Substitutions in a minibinder against a Methanolobus NifB/NifX family protein

The target is a NifB/NifX family molybdenum-iron cluster-binding protein from Methanolobus.

Target sequence: MKICVTAMSARLDAPVDPHFGRCLYFVIVDVDSMGFEAIKNATASASSGAGVQAAQLILNRSVNTLITGTVGAKAFSMLKSKNVCVMSFKGGSVADAVQAYKSNILRKLEVSNSPGKHEYGGQNHIYKGTGWKKGVESKFM

Starting binder: SLLERFERLLAESLGEFSPEQLEALGEISEEDGQEFLRYMFLLERANPGISAEELDRRFRYNFEDYFGEEAARRLAPVMARLFRQVIEEARQ

Structure prediction before any mutation:
């Protein structure tokens, strides 16, 4: 059973990178042996299509489950169509994500969690709280 | 914290921002701006050997992904410069 965790560096103690298509590394863990490999994500700086290219990369590696923060709609569709389970995890290390998976506390995503926004969580420009300009002015000026 | 240092530097720099940059900064919520910075500082910390060129490129792409093409065109260069300044001062 192989799981892929998106990571900020090539180690089990690395922080999880919440952004699937532009993560720095894919850490692929065999949960039975706890052996792992880390693959630098060559598509992280792509101008377009990073999520789709990243999905193809992990599909070529026989991954059963992807653990990441957010995933775009096209990439999610590709993974779902090949029966890759997508689970959301934010905060913590790759090792923390693996442990959460083994403890069955992660939730399977049934739909993409980045609909119509940029892959990195996006924002709605209507009815926001304090804008960043006013926030720094009030704290430091 | 590095986040606090960035925001202090940002506040000190506002007098140099164009009206379009000030407008764009006002349209980004404080919470979203801080979340982006926490992500970028964590990324740099996890990759201490990252080149200044690559870090700048990732800052700009992630800024655009978080806040959109227009905000990135107006703000990402100046914000990347401030980010790099904070990183360099913290290494002193």

All structures and binding outcomes here come from computed models of the complex, not from measurements.

1. Judged against the starting design, L10->F with L43->F confers diminished predicted binding. The rings reach further: binder position 10 (helix 1) touches target W132 as well as V136, and position 43 (helix 3) touches target M8 as well as L24. However, target W132 loses its hydrogen bond to binder E7 and its packing with binder L25, so the bulk may displace useful contacts. The starting design remains the current lead.

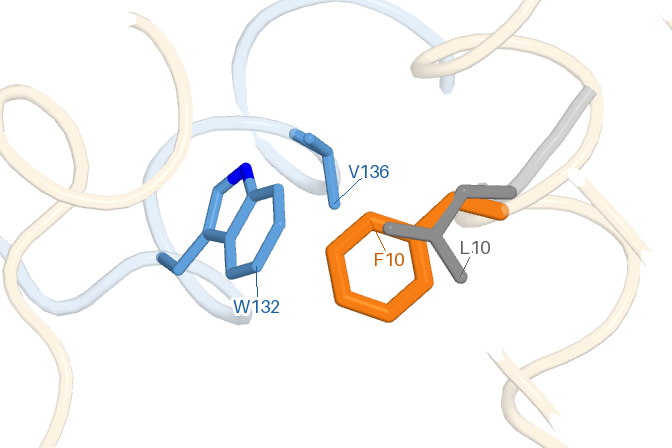
L10->F beside target W132 and V136, with the old side chain gray, the new one orange and target residues blue. In every panel, a dashed line is a polar contact in that particular model; the text counts only contacts that most of the models share.

2. For the G26->N and D65->E variant, the interface is predicted to bind worse. Binder N26 (helix 2) gains hydrogen bonds to the backbone of target K133 and K134, but position 65 (helix 4) loses its salt bridge to target R22. Glutamate keeps the charge, which suggests that this bridge depends on aspartate's shorter reach.

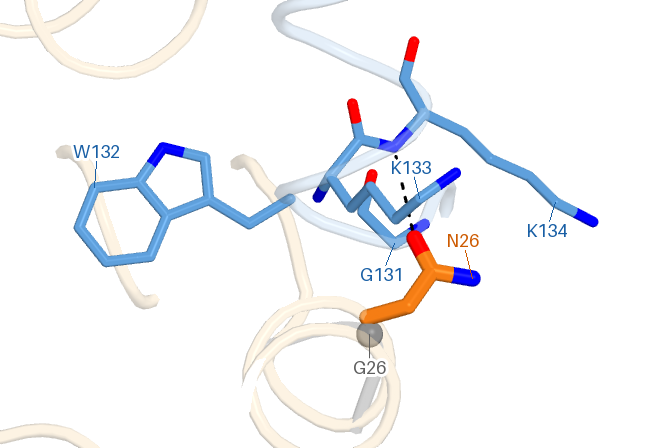
G26->N beside target G131, W132, K133 and K134.

3. The affinity of the Q34->Y and D65->T variant is estimated to be far below the current lead's. No reliable bound arrangement emerges. Binder Q34 (helix 3) only grazes the target in the lead, so removing the charge that pairs with target R22 is a plausible cause, though the tyrosine could contribute.

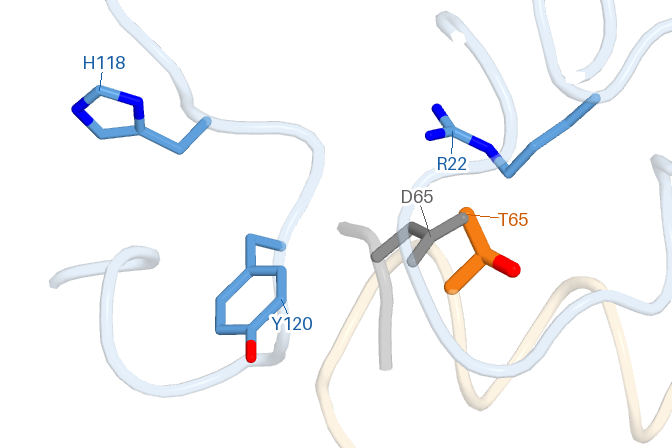
D65->T with target R22, H118 and Y120.

4. Next are L37->Y and R57->H. Predicted verdict: neutral. Binder position 37 (helix 3) rests against target W132 with either side chain, and position 57 (helix 4) gives up only a faint contact with target S45. The larger ring brings no evident benefit, and neither substitution is kept.

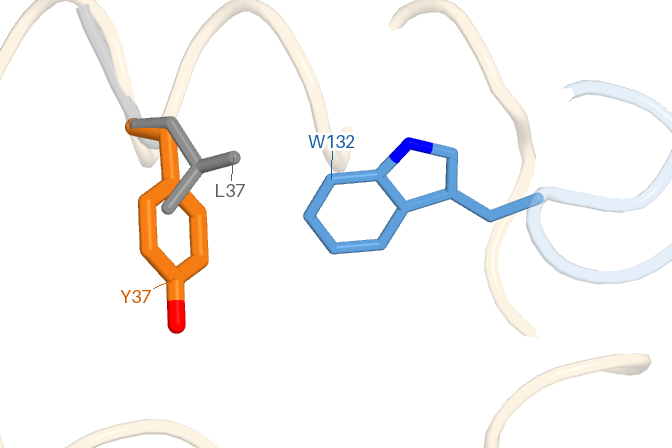
L37->Y beside target W132.

5. D32->A with L42->E: essentially no change in predicted binding. Both sit in binder helix 3. Position 32 stays marginal, while E42 still lies against target M8 and P15, perhaps using its methylene groups in place of leucine's hydrocarbon. The current lead stands.

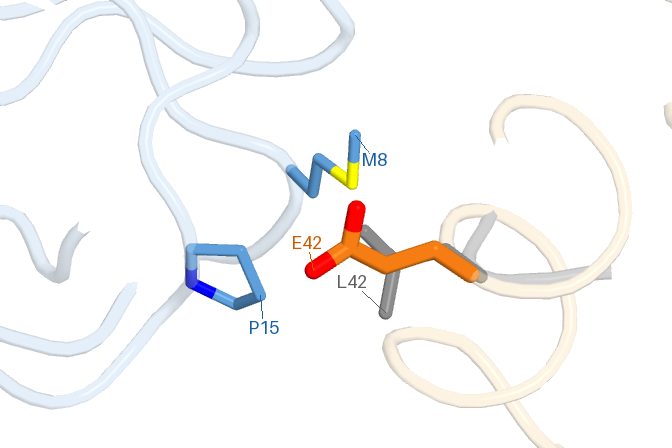
L42->E beside target M8 and P15.

6. Modelled binding by the E4->L and L25->Y variant trails that of the current lead. Binder Y25 (helix 2) hydrogen-bonds to the backbone of target W132 and K133 but stops packing against K133. In helix 1, position 4 leaves target F140, and binder E7 loses contacts with target W132, V136 and K139. Those losses seem to outweigh the new bonds.

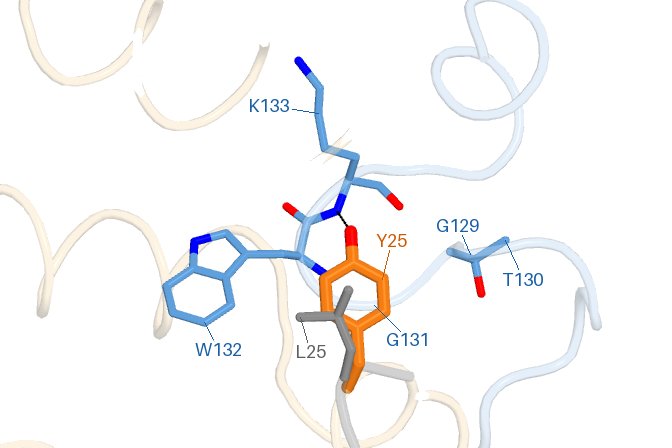
L25->Y beside target G131, W132 and K133.

7. Compared with the current lead, L22->Y with I28->W weakens predicted binding. Binder Y22 (helix 2) adds a hydrogen bond to target E137. Binder loop position 28 keeps its backbone bond to target W132 but no longer packs against it, so a bulky indole may fit there less well than isoleucine.

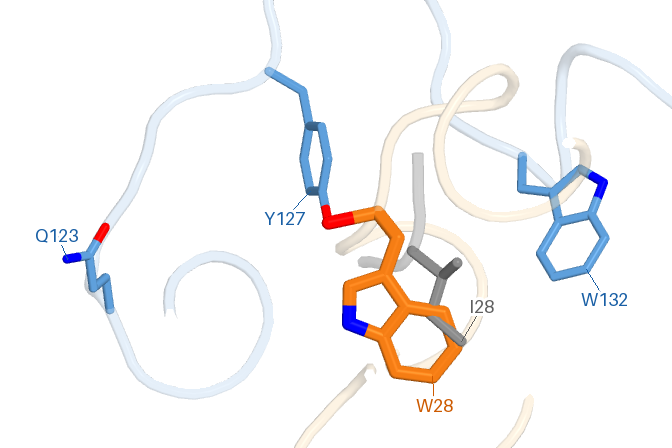
I28->W with target Q123, Y127 and W132.

8. With E7->R and D65->Y, the design is predicted to bind far worse, and it cannot be placed reliably on the target. Both substitutions remove an acid that faces a positive charge in the lead: binder E7 pairs with target K139, and binder D65 with target R22. Arginine could add repulsion, but the two effects cannot be separated.

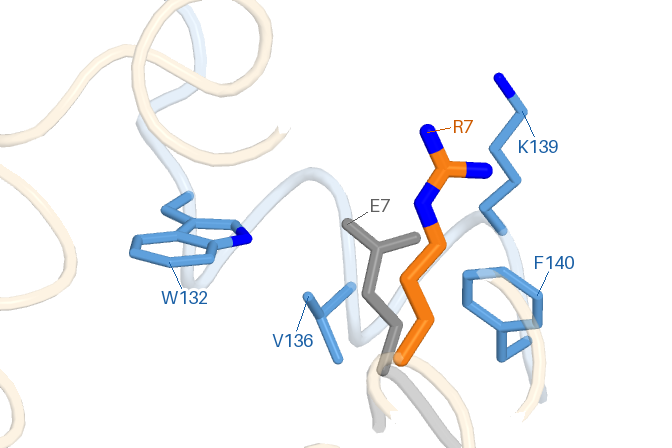
E7->R with target W132, V136, K139 and F140.

9. The G33->I and Q34->W variant's affinity is estimated to be lower than the current lead's. In binder helix 3, I33 now presses against target W132, while W34 hardly reaches it. The binder shifts, losing F6's packing and E7's hydrogen bond with that same tryptophan. The added bulk probably crowds an occupied site.

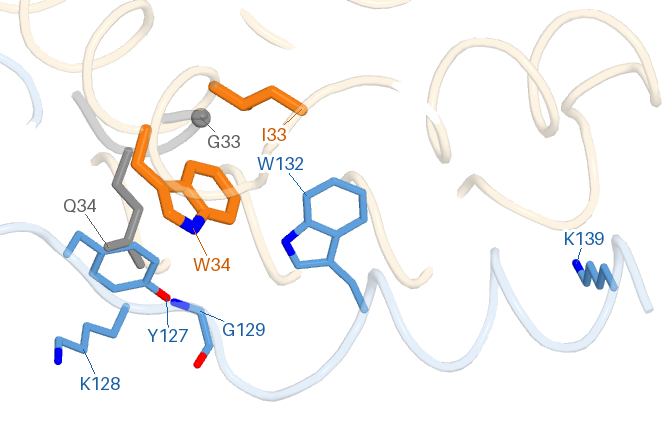
G33->I and Q34->W with target Y127, W132 and K139.

10. Next are S29->P and R58->H. Predicted verdict: a large gain. Binder H58 (helix 4) keeps contact with target L24 and adds A44. Binder P29 makes little contact, but proline restricts the backbone and may steady its loop beside target W132. Binder L25 also gains a backbone hydrogen bond to that tryptophan, and binder L43 reaches target M8. Neither substitution is tested alone, and both enter the current lead.

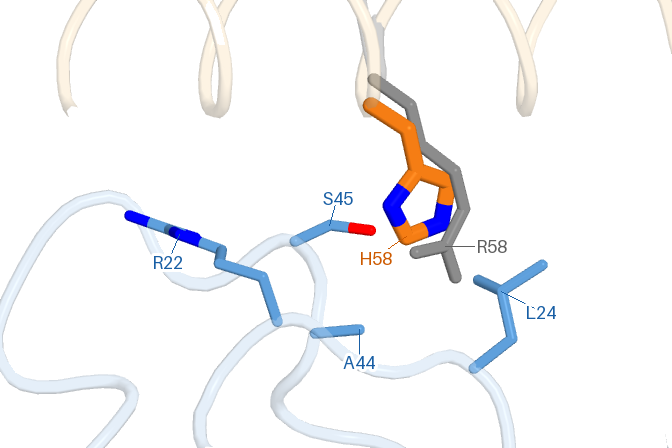
R58->H beside target R22, L24, A44 and S45.

11. E30->R with Y39->G: a far worse predicted binder. In helix 3, binder position 30 trades a salt bridge with target K139 for a like charge nearby. Glycine at 39 removes a ring that covers target M8, D17, P18 and H19, along with its hydrogen bonds. Binder Y66 also loses its bond to target H19. Either the repulsion or the missing ring could be costly.

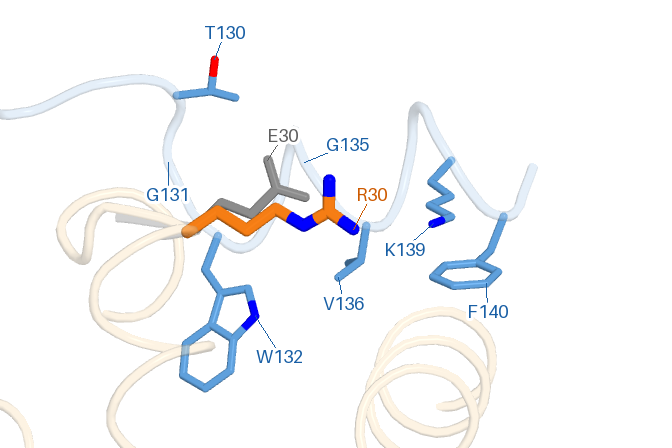
E30->R beside target T130, W132, G135 and K139.

12. Predicted binding by the F6->W and E7->D variant falls short of the current lead's. In binder helix 1, W6 still meets target W132, but D7 lacks glutamate's hydrogen bond to target W132, salt bridge to K139 and packing against F140. Aspartate appears too short, although the larger ring next door may share the blame.

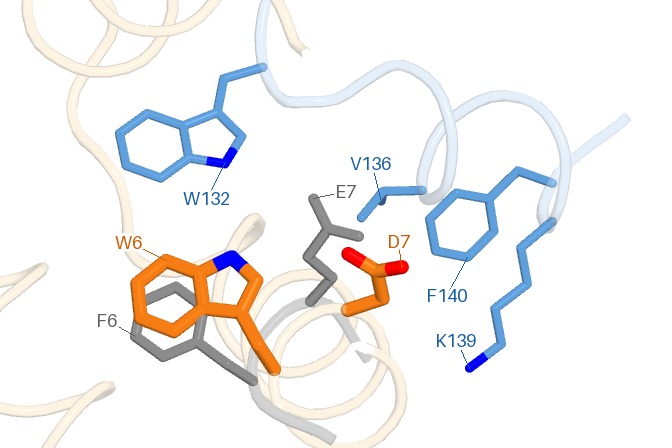
F6->W and E7->D with target W132, V136, K139 and F140.

13. Judged against the current lead, P29->H with Y39->H greatly diminishes predicted binding. Binder H29 reaches target K128 but lacks proline's rigidity. Binder H39 keeps the hydrogen bond to target D17, yet target H19 loses both its contact with position 39 and its bond to binder Y66. A looser loop or poorer coverage of H19 could explain the drop.

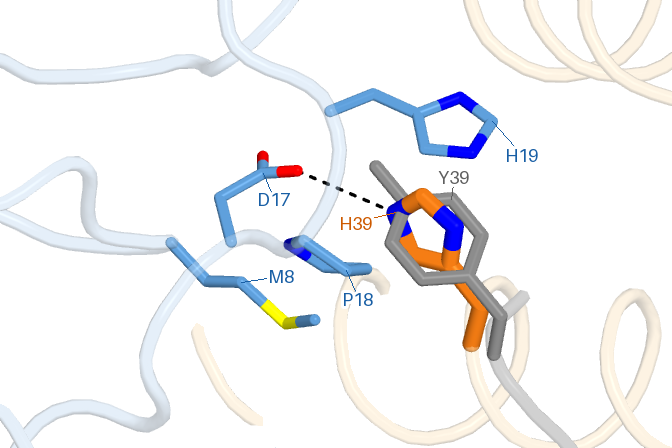
Y39->H beside target M8, D17, P18 and H19.

14. For the Y61->A and N62->T variant, the interface is predicted to bind better. Both helix 4 positions shed contacts: binder Y61 lies across target R22, S45, A46 and S47, whereas A61 touches only S45, and binder T62 has no lasting partner. Meanwhile, binder H58 gains hydrogen bonds to target S45 and the R22 backbone. Removing the ring may let the histidine settle closer. Both substitutions join the current lead.

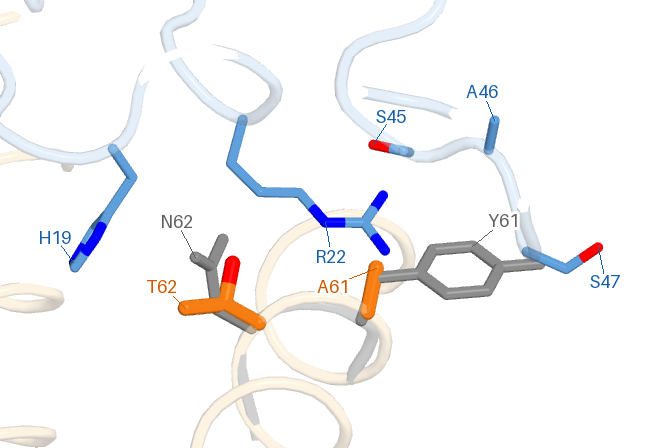
Y61->A and N62->T with target H19, R22, S45, A46 and S47.

15. The G15->P and R60->A variant's affinity is estimated to be close to the current lead's. These binder positions, in helices 1 and 4, have no persistent target contact before or after. Binder H58 loses its bond to target S45 at no evident cost. Neither substitution is kept.

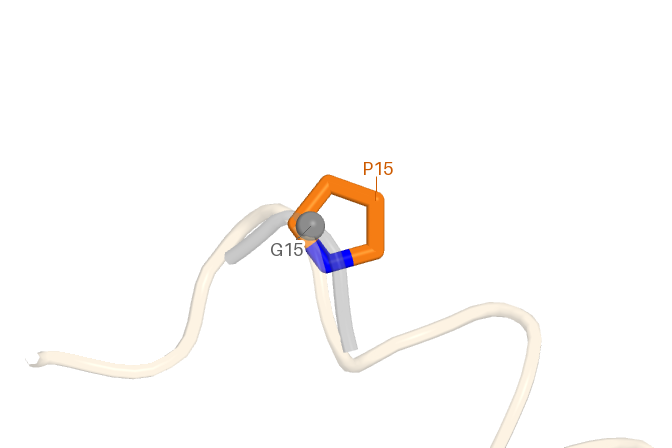
G15->P, with no target residue near enough to draw.

16. Next are G26->D and E30->Q. Predicted verdict: neutral. Binder D26 gains a salt bridge to target K134 and hydrogen bonds to the nearby backbone. Binder Q30 preserves the contacts with target T130, W132 and G135, and the lead's E30 already lacks its earlier salt bridge. Losing binder E7's salt bridge and L25's backbone bonds may offset the gains, and the lead is unchanged.

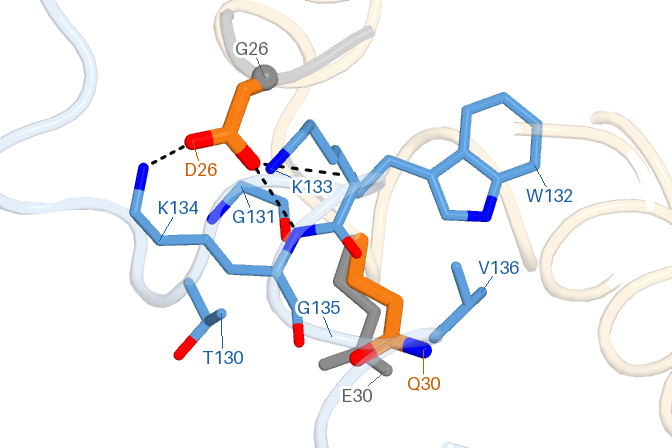
G26->D and E30->Q with target T130, W132, K133 and K134.

17. G68->Y with E69->D: no real change in expected binding. Binder loop residue Y68 meets target K117, while position 69 (helix 5) loses a backbone hydrogen bond with target E119, and binder P29 and D32 lose contacts with target Y120. The exchange appears roughly even and is not carried forward.

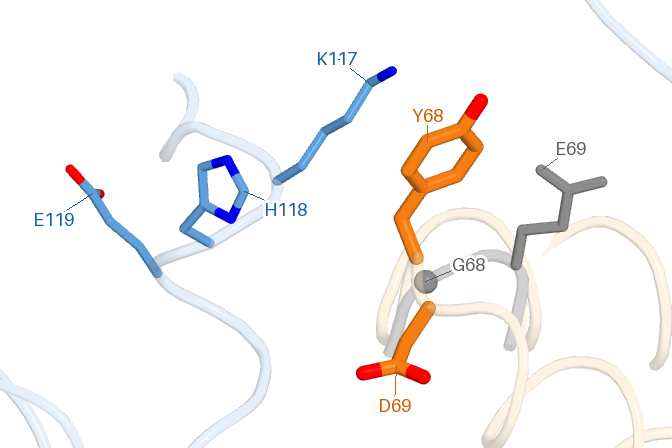
G68->Y and E69->D beside target K117, H118 and E119.

The best design is the lead from trial 14, carrying S29->P, R58->H, Y61->A and N62->T. It is predicted to bind far better than the start, with a confidently modelled interface.

Final binder: SLLERFERLLAESLGEFSPEQLEALGEIPEEDGQEFLRYMFLLERANPGISAEELDRHFRATFEDYFGEEAARRLAPVMARLFRQVIEEARQ

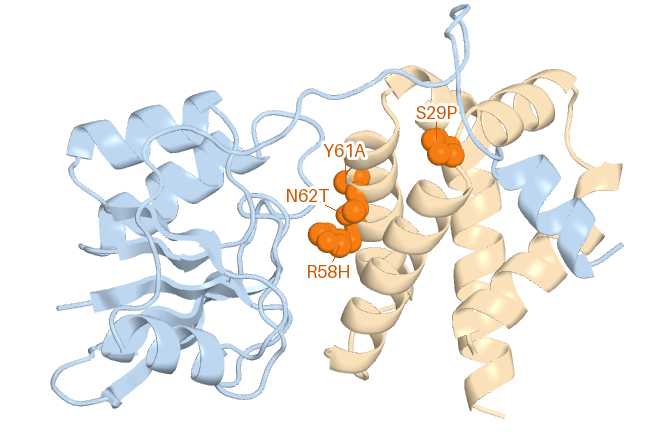
The final complex, with the target pale blue, the binder pale orange and changed side chains as orange spheres.

The predictions favor a binder that surrounds target W132 with hydrophobic side chains, here F6, L25, I28, L37 and M79, and hydrogen-bonds to the adjacent target backbone. They favor acids of matching length: glutamate at binder position 7 for target W132 and K139, and aspartate at 65 for target R22. Binder Y39 supplies a ring and hydroxyl for target M8, D17, P18 and H19, with binder Y66 also bonding to H19. Proline at binder position 29 together with histidine at 58 is favored, as are small side chains at 61 and 62.

The predictions argue against crowding target W132, placing positive charge beside target K139, or replacing binder E7, Y39 or D65. Because substitutions come in pairs, these single-position preferences are inferences. A new contact should always be weighed against the ones it displaces.